# Designing an 82-residue minibinder against a Variovorax DUF3606 domain

The target is a DUF3606 domain-containing protein from Variovorax.

Target sequence: MTTPATSPARLFIPPIADSATERSIDVTDPRDIDYWTEALGVTETELRLAVAAVGSSVQDVRDHLGC

Starting binder sequence: SSYVRRRVSSEILRAADENLGSLEAAQIATINVIIRARQNYSSKKDRRAIREMFRAIAPIIMNAKSAKELRTKLSARLAELQ

Computed backbone of the complex, before any changes:
């Protein structure tokens, strides 16, 4: 894989890497509901109750559920 | 605020009424009202009101054995919070 040439007129600022712990659960997306219910070992109702309690941050939901 | 409590309570009861054919659907619909309310009302007072309302109704949502029981107990509990 080749690295493209950087424009000399710009400063390159490295991107801040995203991580799985910064993800949000999208309760309007049935595929996200299916994914997180399976990944966290809970029912859809339990997942939605957790999001209602602590918000949509995956880490906050995991902390709330004890996983 | 009293406006947010009344508005969100009305939306919860409507969600239950629209889903009386399925306990799971009624549970999900009423939980979704709370999730949307947290997104729509962000002031410190409004967040506290929504959190208090959810703490009061979460056991009812979790423990109801039918959509009719859920609707009835939600109505009674929400009236107590007004």
């Amino acid at each position: 894989m080749t690295t493209p040439a950087t424009s000399p007129a710009r400063l390159f600022i490295p991107p801040i890497a995203d991580s799985a712990t910064e993800r949000s659960i999208d309760v309007t997306d049935p595929r996200d509901i299916d994914y997180w219910t399976e990944a966290l070992g809970v029912t859809e109702t339990e997942l939605r109750l957790a999001v209602a309690a602590v918000g949509s941050s995956v880490q906050d939901v995991r902390d709330h559920l004890g996983c | 605020s009293s406006y947010v409590r009344r508005r969100v309570s009305s939306e919860i009861l409507r969600a239950a009424d629209e889903n009386l054919g399925s306990l799971e659907a009624a549970q999900i619909a009423t939980i979704n009202v709370i999730i949307r309310a947290r997104q729509n009302y962000s002031s410190k007072k409004d967040r506290r009101a929504i959190r208090e309302m959810f703490r009061a109704i979460a056991p009812i949502i979790m423990n109801a054995k039918s959509a009719k029981e859920l609707r009835t107990k939600l109505s009674a509990r929400l009236a107590e919070l007004q």

Every structure here is a computer model, and every effect on binding is a model's estimate from the predicted interface, not a laboratory measurement.

1. The starting design is the first template. The replacement is Phe54Arg, on the binder's helix 3, where the Phe54 ring packs against Leu49, Ala52 and Ala53 of the target. The modelled interface deteriorates severely, and the template stays as it was. Arg54 makes no lasting contact with the target. The likely reason is that a flexible, charged side chain is a poor substitute for an aromatic ring against a nonpolar patch.

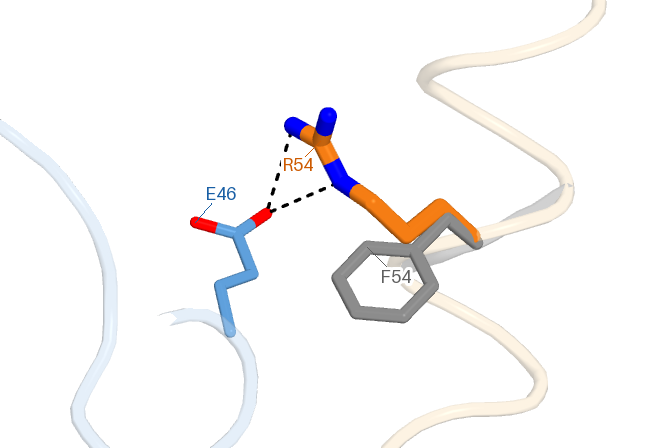
Close-up of Phe54Arg, with the old side chain in gray, the new one in orange and target residue Glu46 in blue; the old binder is laid onto the new pose. Dashes in these pictures mark polar contacts in a single prediction; the text goes by what most predictions agree on, which may be fewer bonds.

2. This candidate carries two replacements, Ile31Ala and Lys44Ser. Ile31, on helix 2 of the binder, packs against target residues Arg48 and Leu49; Lys44, on helix 3, has no steady contact with the target. Together the changes are predicted to impair binding, by a plain margin, so neither is kept. Ala31 still rests on Arg48 and Leu49, while the binder's Ile61 and Met62 pick up contacts with Leu49 and Glu46. On contacts alone the candidate looks no poorer, so they do not explain the result, and the pair leaves open which change matters.

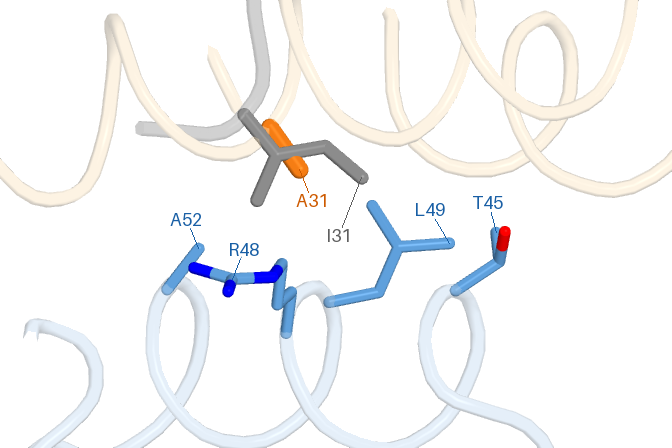
Close-up of Ile31Ala with target residues Thr45, Arg48, Leu49 and Ala52.

3. Two changes on helix 2 come next: Ala25Arg and Ile31Leu. Ala25 has no steady contact with the target, and Ile31 packs on Arg48 and Leu49. The modelled interface improves clearly, and both replacements are carried forward. Leu31 covers the same two target residues as Ile31 did, Arg25 still makes no steady contact, and Met62 of the binder now also packs against Thr45. That added contact may contribute, but the edits were not separated and the contacts give no firm explanation.

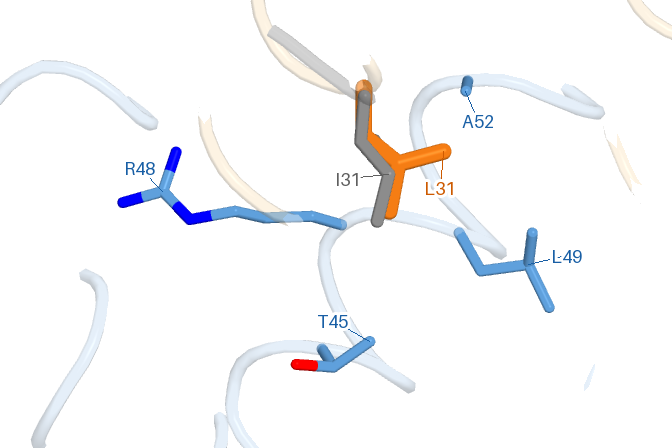
Close-up of Ile31Leu with target residues Thr45, Arg48, Leu49 and Ala52.

4. With Arg25 and Leu31 in the template, the single replacement is Ile28Arg. Ile28 sits on helix 2 and packs between Glu44 and Arg48 of the target. Binding is predicted to be impaired by a large margin, and Ile28 is retained. Arg28 does form a salt bridge with Glu44, but it also brings its positive charge close to Arg48. Elsewhere, Asn32 no longer packs on Arg48, and Met62 loses Thr45 and Leu49. Repulsion from Arg48 probably offsets what the salt bridge offers.

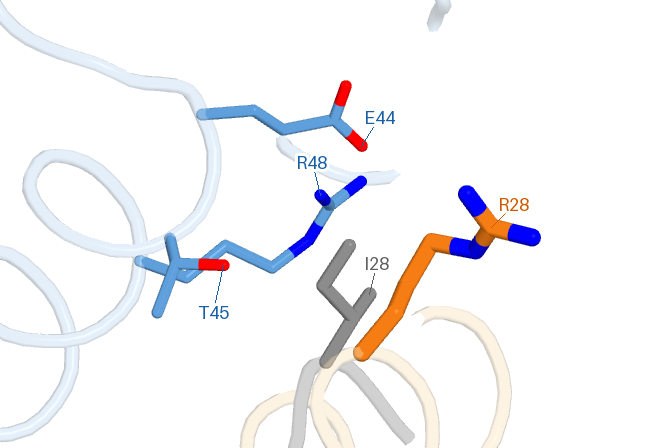
Close-up of Ile28Arg with target residues Glu44, Thr45 and Arg48.

5. The replacement is Ile35Trp, again on helix 2. Ile35 is among the best-buried side chains of the binder, in contact with Val27, Arg48, Val51 and Ala52 of the target. The modelled interface deteriorates by a wide margin, and the template is unchanged. The model finds no placement of this candidate that can be trusted, so there are no new contacts to read. A plausible cause is size: the bulky indole may not fit where the smaller isoleucine does.

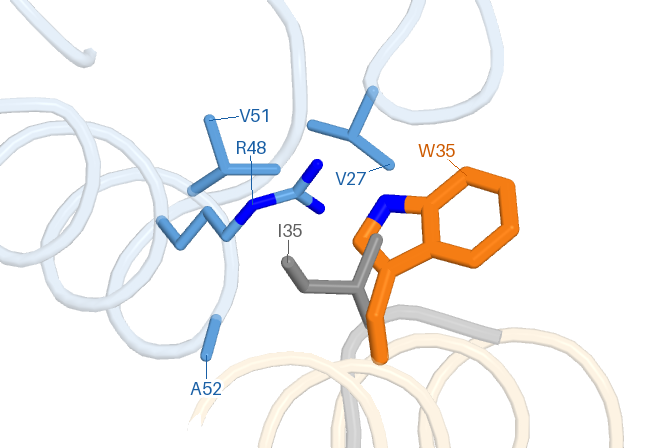
Close-up of Ile35Trp with target residues Val27, Arg48, Val51 and Ala52.

6. Three helix 2 positions change at once: Gln27Tyr, Ile28Phe and Leu31Met. Gln27 only grazes Thr45 in the template, Ile28 packs on Glu44 and Arg48, and Leu31 on Arg48 and Leu49. This candidate fares far worse in the prediction, and none of the three is kept. Its docked arrangement is too uncertain to yield contacts. Two added aromatic rings may be more bulk than this stretch of helix can accommodate, though the trial cannot say which replacement does the harm.

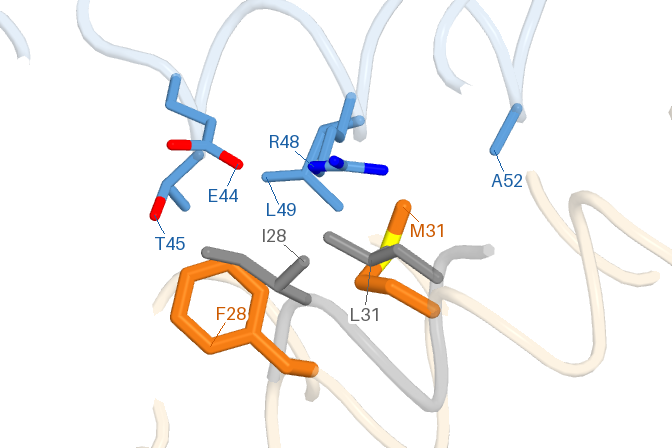
Close-up of Leu31Met and Ile28Phe with target residues Glu44, Thr45, Arg48, Leu49 and Ala52.

7. Here Glu24Asp is paired with Leu31Pro. Glu24, near the start of helix 2, has only a faint contact with Thr45; Leu31 lies further along the same helix, against Arg48 and Leu49. The pair is predicted to impair binding heavily, and the template stands. No reliable pose emerges. Proline is a well-known disruptor of helices, so a disturbed helix 2 is a reasonable suspicion, although the effect of Asp24 is not isolated.

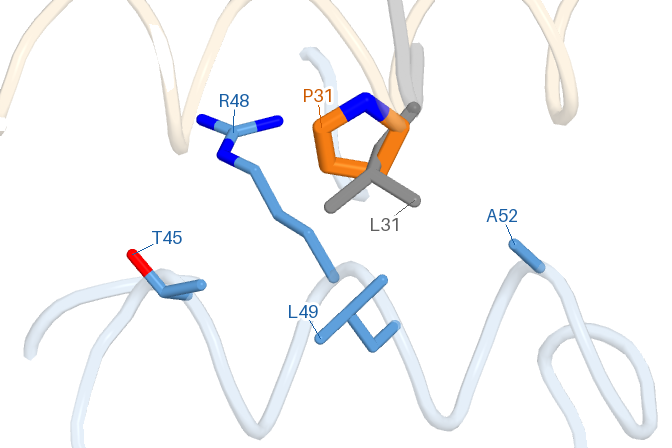
Close-up of Leu31Pro with target residues Thr45, Arg48, Leu49 and Ala52.

8. The replacement is Ala58Asp, on helix 3, where Ala58 lies at the edge of contact with Leu49 of the target. For so small a side chain the effect is large: the modelled interface deteriorates strongly, and Ala58 stays. The model no longer places the binder with confidence. An acidic group facing a nonpolar leucine is a likely source of the trouble, since it would have to give up water without gaining a partner.

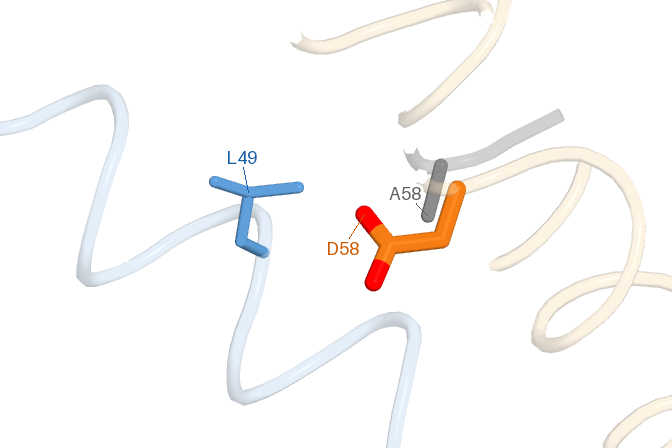
Close-up of Ala58Asp with target residue Leu49.

9. Glu24Arg is tested alone. Glu24 touches Thr45 only lightly, and in the starting design its negative charge lies near that of the target's Glu44. The candidate is nonetheless predicted to bind far less well, and Glu24 is kept. Arg24 forms a salt bridge with Glu44, which ought to be favorable on charge alone. The listed contacts therefore do not explain the loss; they show only that one added salt bridge does not guarantee a better predicted interface.

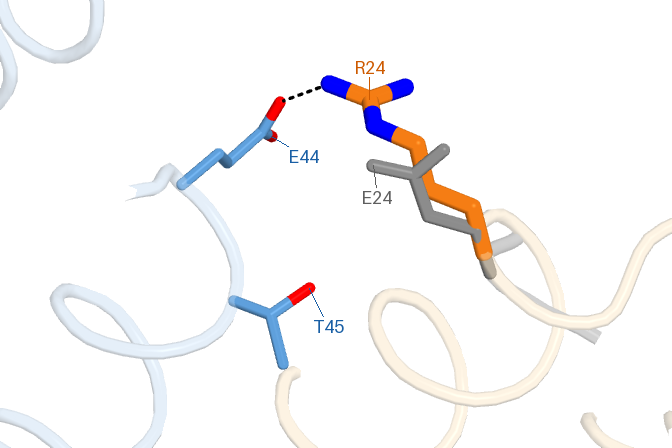
Close-up of Glu24Arg with target residues Glu44 and Thr45.

10. Three replacements on helix 2 are combined: Glu24Asp, Ile28Thr and Leu31Ala. In the template, Glu24 brushes Thr45, Ile28 packs on Glu44 and Arg48, and Leu31 packs on Arg48 and Leu49. The modelled interface is greatly weakened, and the template is left alone. No dependable pose results. All three new side chains are smaller than those they replace, so lost packing is the simplest inference, with no way to divide the blame.

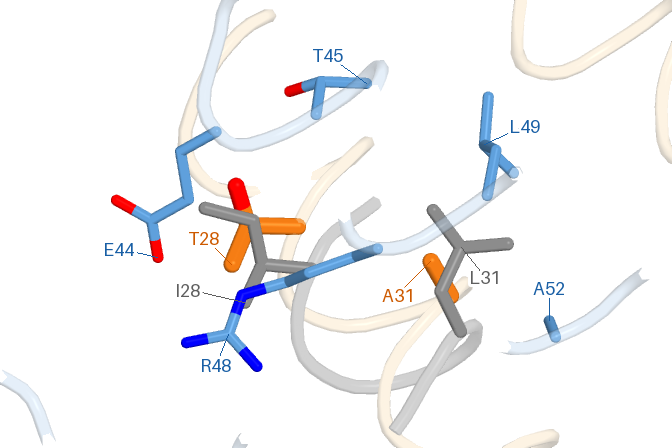
Close-up of Ile28Thr and Leu31Ala with target residues Glu44, Thr45, Arg48, Leu49 and Ala52.

11. The single replacement is Asn32Asp, in the middle of helix 2. Asn32 hydrogen-bonds to Arg48 of the target and packs against it. The change is predicted to improve binding, by a plain margin, and Asp32 joins the template beside Arg25 and Leu31. Asp32 still packs on Arg48 and now forms a salt bridge with it. Opposite charges offer a straightforward reason: a negative group suits a positively charged partner.

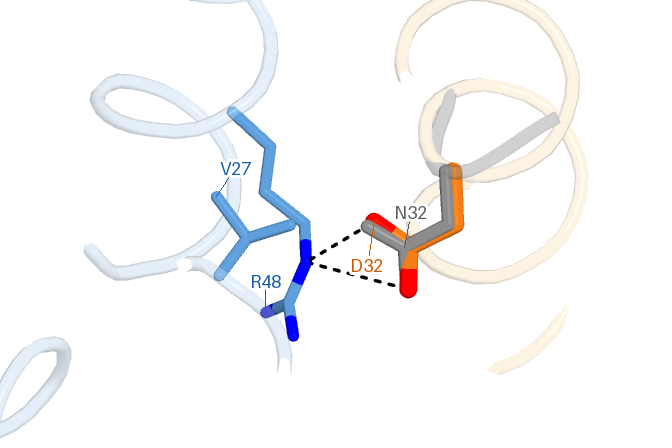
Close-up of Asn32Asp with target residues Val27 and Arg48.

12. This candidate reverses that change with Asp32Asn and adds Lys73Leu. Asp32 holds Arg48 through its salt bridge and packing; Lys73, on helix 4, is away from the target. The modelled interface deteriorates plainly, and Asp32 and Lys73 both remain. Asn32 returns to a hydrogen bond and packing with Arg48, while Leu73 makes no steady contact. Losing the charge pairing is a probable contributor, but Lys73Leu came along with it and cannot be excluded.

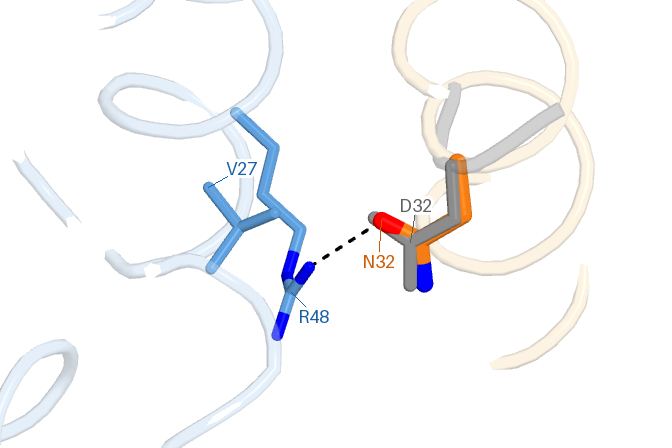
Close-up of Asp32Asn with target residues Val27 and Arg48.

13. The replacements are Ile28Tyr, Asp32Glu and Phe54Trp. Ile28 packs on Glu44 and Arg48, Asp32 pairs with Arg48, and Phe54 covers Leu49, Ala52 and Ala53. Together they are predicted to impair binding severely, and the template keeps all three original residues. Tyr28 gains a hydrogen bond to Thr45, and Trp54 touches the same residues as Phe54. Arg38 of the binder also hydrogen-bonds to the backbone of Ala52 and Ala53. However, Glu32 only skims Thr28 and Arg48, and Ile35 loses Arg48. The weakened hold on Arg48 may matter most, though the three changes are not separated.

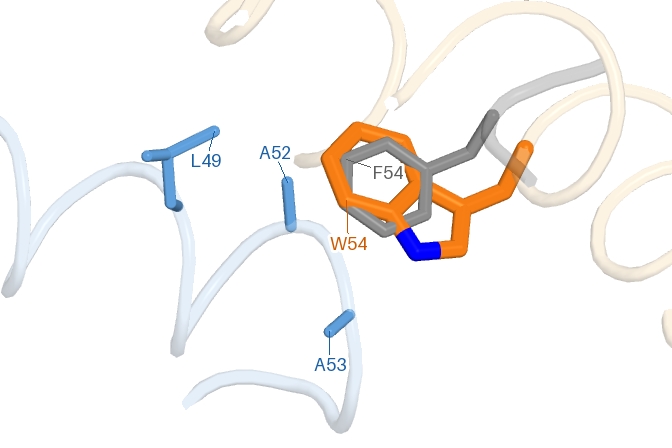
Close-up of Phe54Trp with target residues Leu49, Ala52 and Ala53.

14. Glu24Gln and Gln27Phe are made together near the start of helix 2. Glu24 has a marginal contact with Thr45, and Gln27 packs on that same threonine. The outcome is a large predicted loss, and neither replacement is adopted. Gln24 has no steady contact. Phe27 packs on both Thr45 and Leu49, but Asp32 stops packing on Arg48 and Met62 leaves Thr45. Perhaps the larger ring at position 27 gains its own contacts at its neighbors' expense.

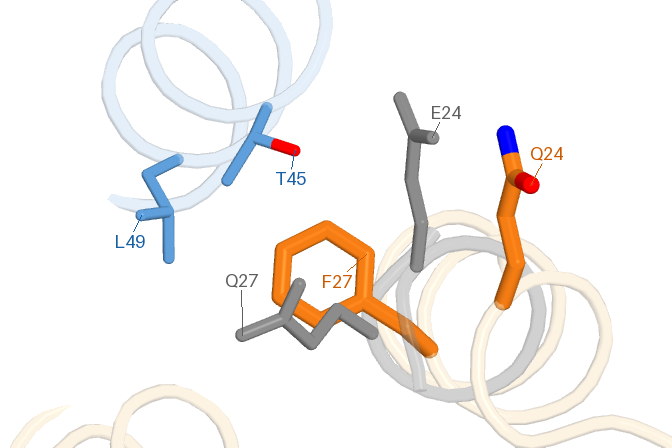
Close-up of Gln27Phe and Glu24Gln with target residues Thr45 and Leu49.

15. Three helix 2 replacements arrive together: Leu31Ala, Asp32Asn and Ile34Leu. Leu31 packs on Arg48 and Leu49, Asp32 forms the salt bridge with Arg48, and Ile34 packs on Ala52. The modelled interface improves plainly, and all three are carried forward, with Arg25 still in place. Ala31 keeps both of its neighbors, Asn32 hydrogen-bonds to Arg48 and packs on it, and Leu34 only just reaches Ala52. Arg38 shifts from packing on Ala52 to packing on Gly55 and hydrogen-bonds to the backbone of Ala53; Ile61 gains Leu49, and Met62 loses Thr45. The Arg38 and Ile61 contacts may help, but no single replacement can be credited.

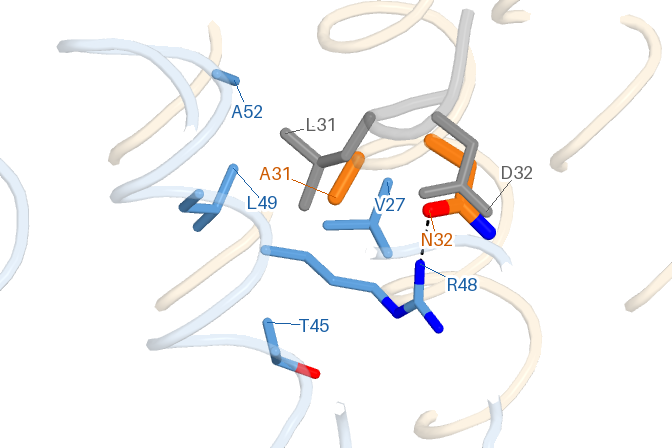
Close-up of Leu31Ala and Asp32Asn with target residues Val27, Thr45, Arg48, Leu49 and Ala52.

16. The replacement is Ile61Val, on helix 3, where Ile61 packs on Leu49 of the target. The prediction is essentially unchanged, and the template keeps Ile61. Val61 packs on Leu49 as well. The two side chains are both branched and nonpolar and differ little in size, which fits the lack of effect.

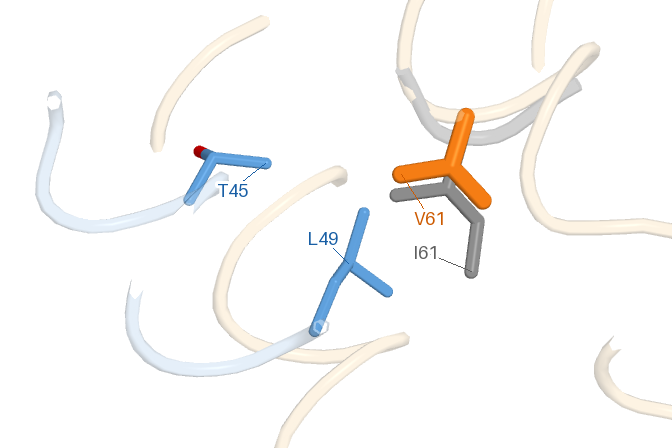
Close-up of Ile61Val with target residues Thr45 and Leu49.

17. Gln27Asn and Ala31Thr are combined on helix 2. Gln27 packs on Thr45, and Ala31 on Arg48 and Leu49. This candidate is predicted to bind much more weakly, so both residues stay as they were. Asn27 hydrogen-bonds to Thr45 but no longer packs on it, Thr31 retains both contacts, and Asn32 stops packing on Arg48. The shorter reach of Asn27 may cost useful packing, though the effect of Thr31 is not isolated.

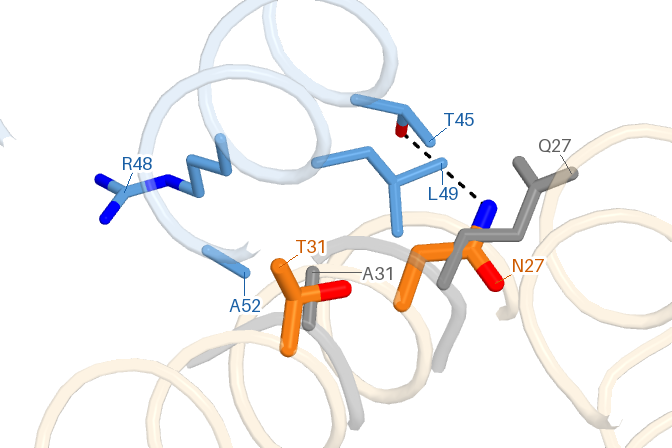
Close-up of Ala31Thr and Gln27Asn with target residues Thr45, Arg48 and Leu49, and Ala52.

18. Met62Ala trims a long side chain on helix 3 that packs on Glu46 and Leu49 of the target. The modelled interface holds steady, with no meaningful change, and Met62 remains in the template. Ala62 loses Glu46 and keeps only a trace of contact with Leu49. Met62 thus appears to contribute little to the prediction, probably because its contacts are peripheral.

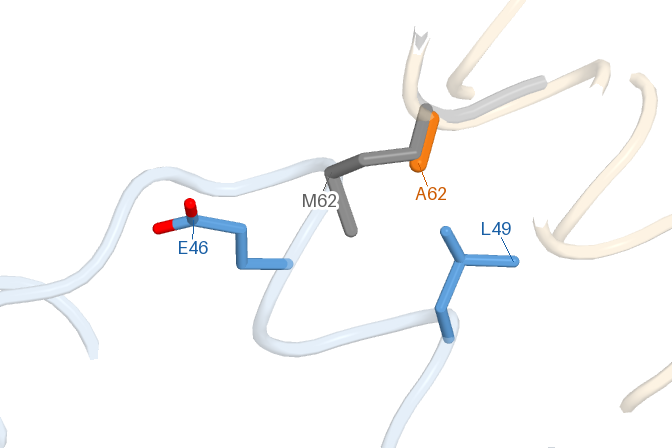
Close-up of Met62Ala with target residues Glu46 and Leu49.

19. The replacements are Ile28Val, on helix 2, and Ile61Tyr, on helix 3. Ile28 packs on Glu44 and Arg48, and Ile61 on Leu49. The pair is predicted to impair binding by a large margin, and the template is retained. The binder's position on the target becomes unreliable in the model. Since valine was tolerated at position 61, the bulk and polar hydroxyl of Tyr61 are possible culprits, but Val28 may share the blame.

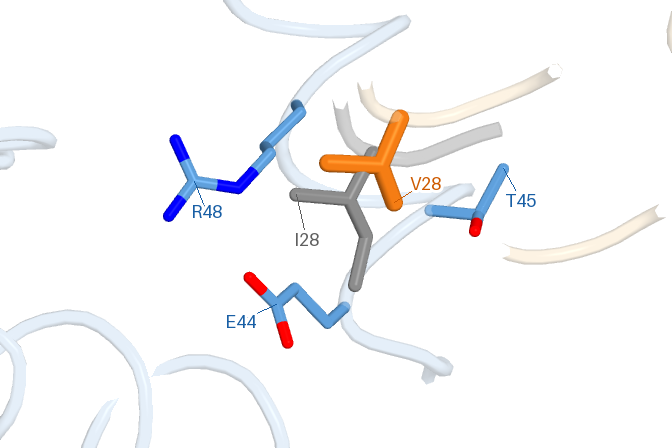
Close-up of Ile28Val with target residues Glu44, Thr45 and Arg48.

The best design overall is the candidate from trial 15. It differs from the starting binder by Ala25Arg, Ile31Ala and Ile34Leu, with Asn32 back to its original identity, and its modelled interface is far better than the starting one.

Final binder sequence: SSYVRRRVSSEILRAADENLGSLERAQIATANVLIRARQNYSSKKDRRAIREMFRAIAPIIMNAKSAKELRTKLSARLAELQ

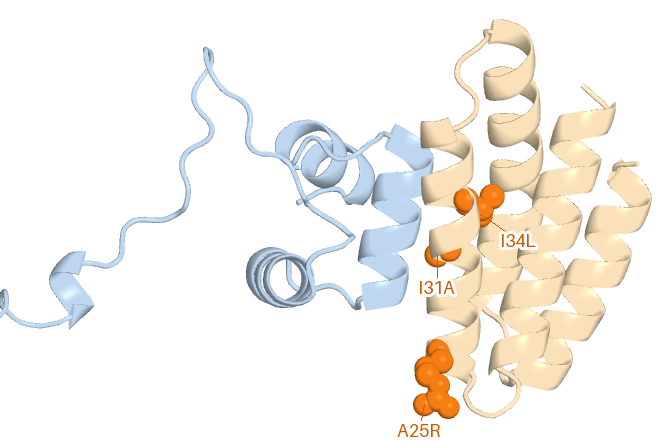
The whole final complex, with the target in pale blue, the binder in pale orange and the side chains that differ from the start shown as orange spheres.

What this target wants, as far as the predictions go, is a well-fitted helix 2 supported by helix 3. Ile35 and Phe54 cover the nonpolar surface around Leu49, Val51 and Ala52. The predictions favor a medium-sized aliphatic residue at 35, where tryptophan alone does great harm, and an aromatic one at 54, where arginine alone does the same; tryptophan at 54 was tried only in company. Ile28 is best left as it is: arginine fails alone, and every other replacement there belongs to a losing combination.

Position 32 needs a polar side chain that can engage the target's Arg48. Aspartate helps in one setting and asparagine serves in the best design, so the choice depends on the surroundings. Position 31 also depends on context: alanine appears in both losing and winning combinations. Arg38 is worth keeping for its hydrogen bonds to the target backbone near Ala53 and Val54, although it was never varied.

Near Thr45, the predictions favor keeping Gln27 and Glu24, though the replacements at 27 were never tested alone. On helix 3, position 58 should stay small and uncharged, position 61 accepts isoleucine or valine, and position 62 is forgiving. The main things to avoid are charge against the nonpolar patch, oversized rings in tight places, and trusting a new salt bridge or hydrogen bond to make up for lost fit.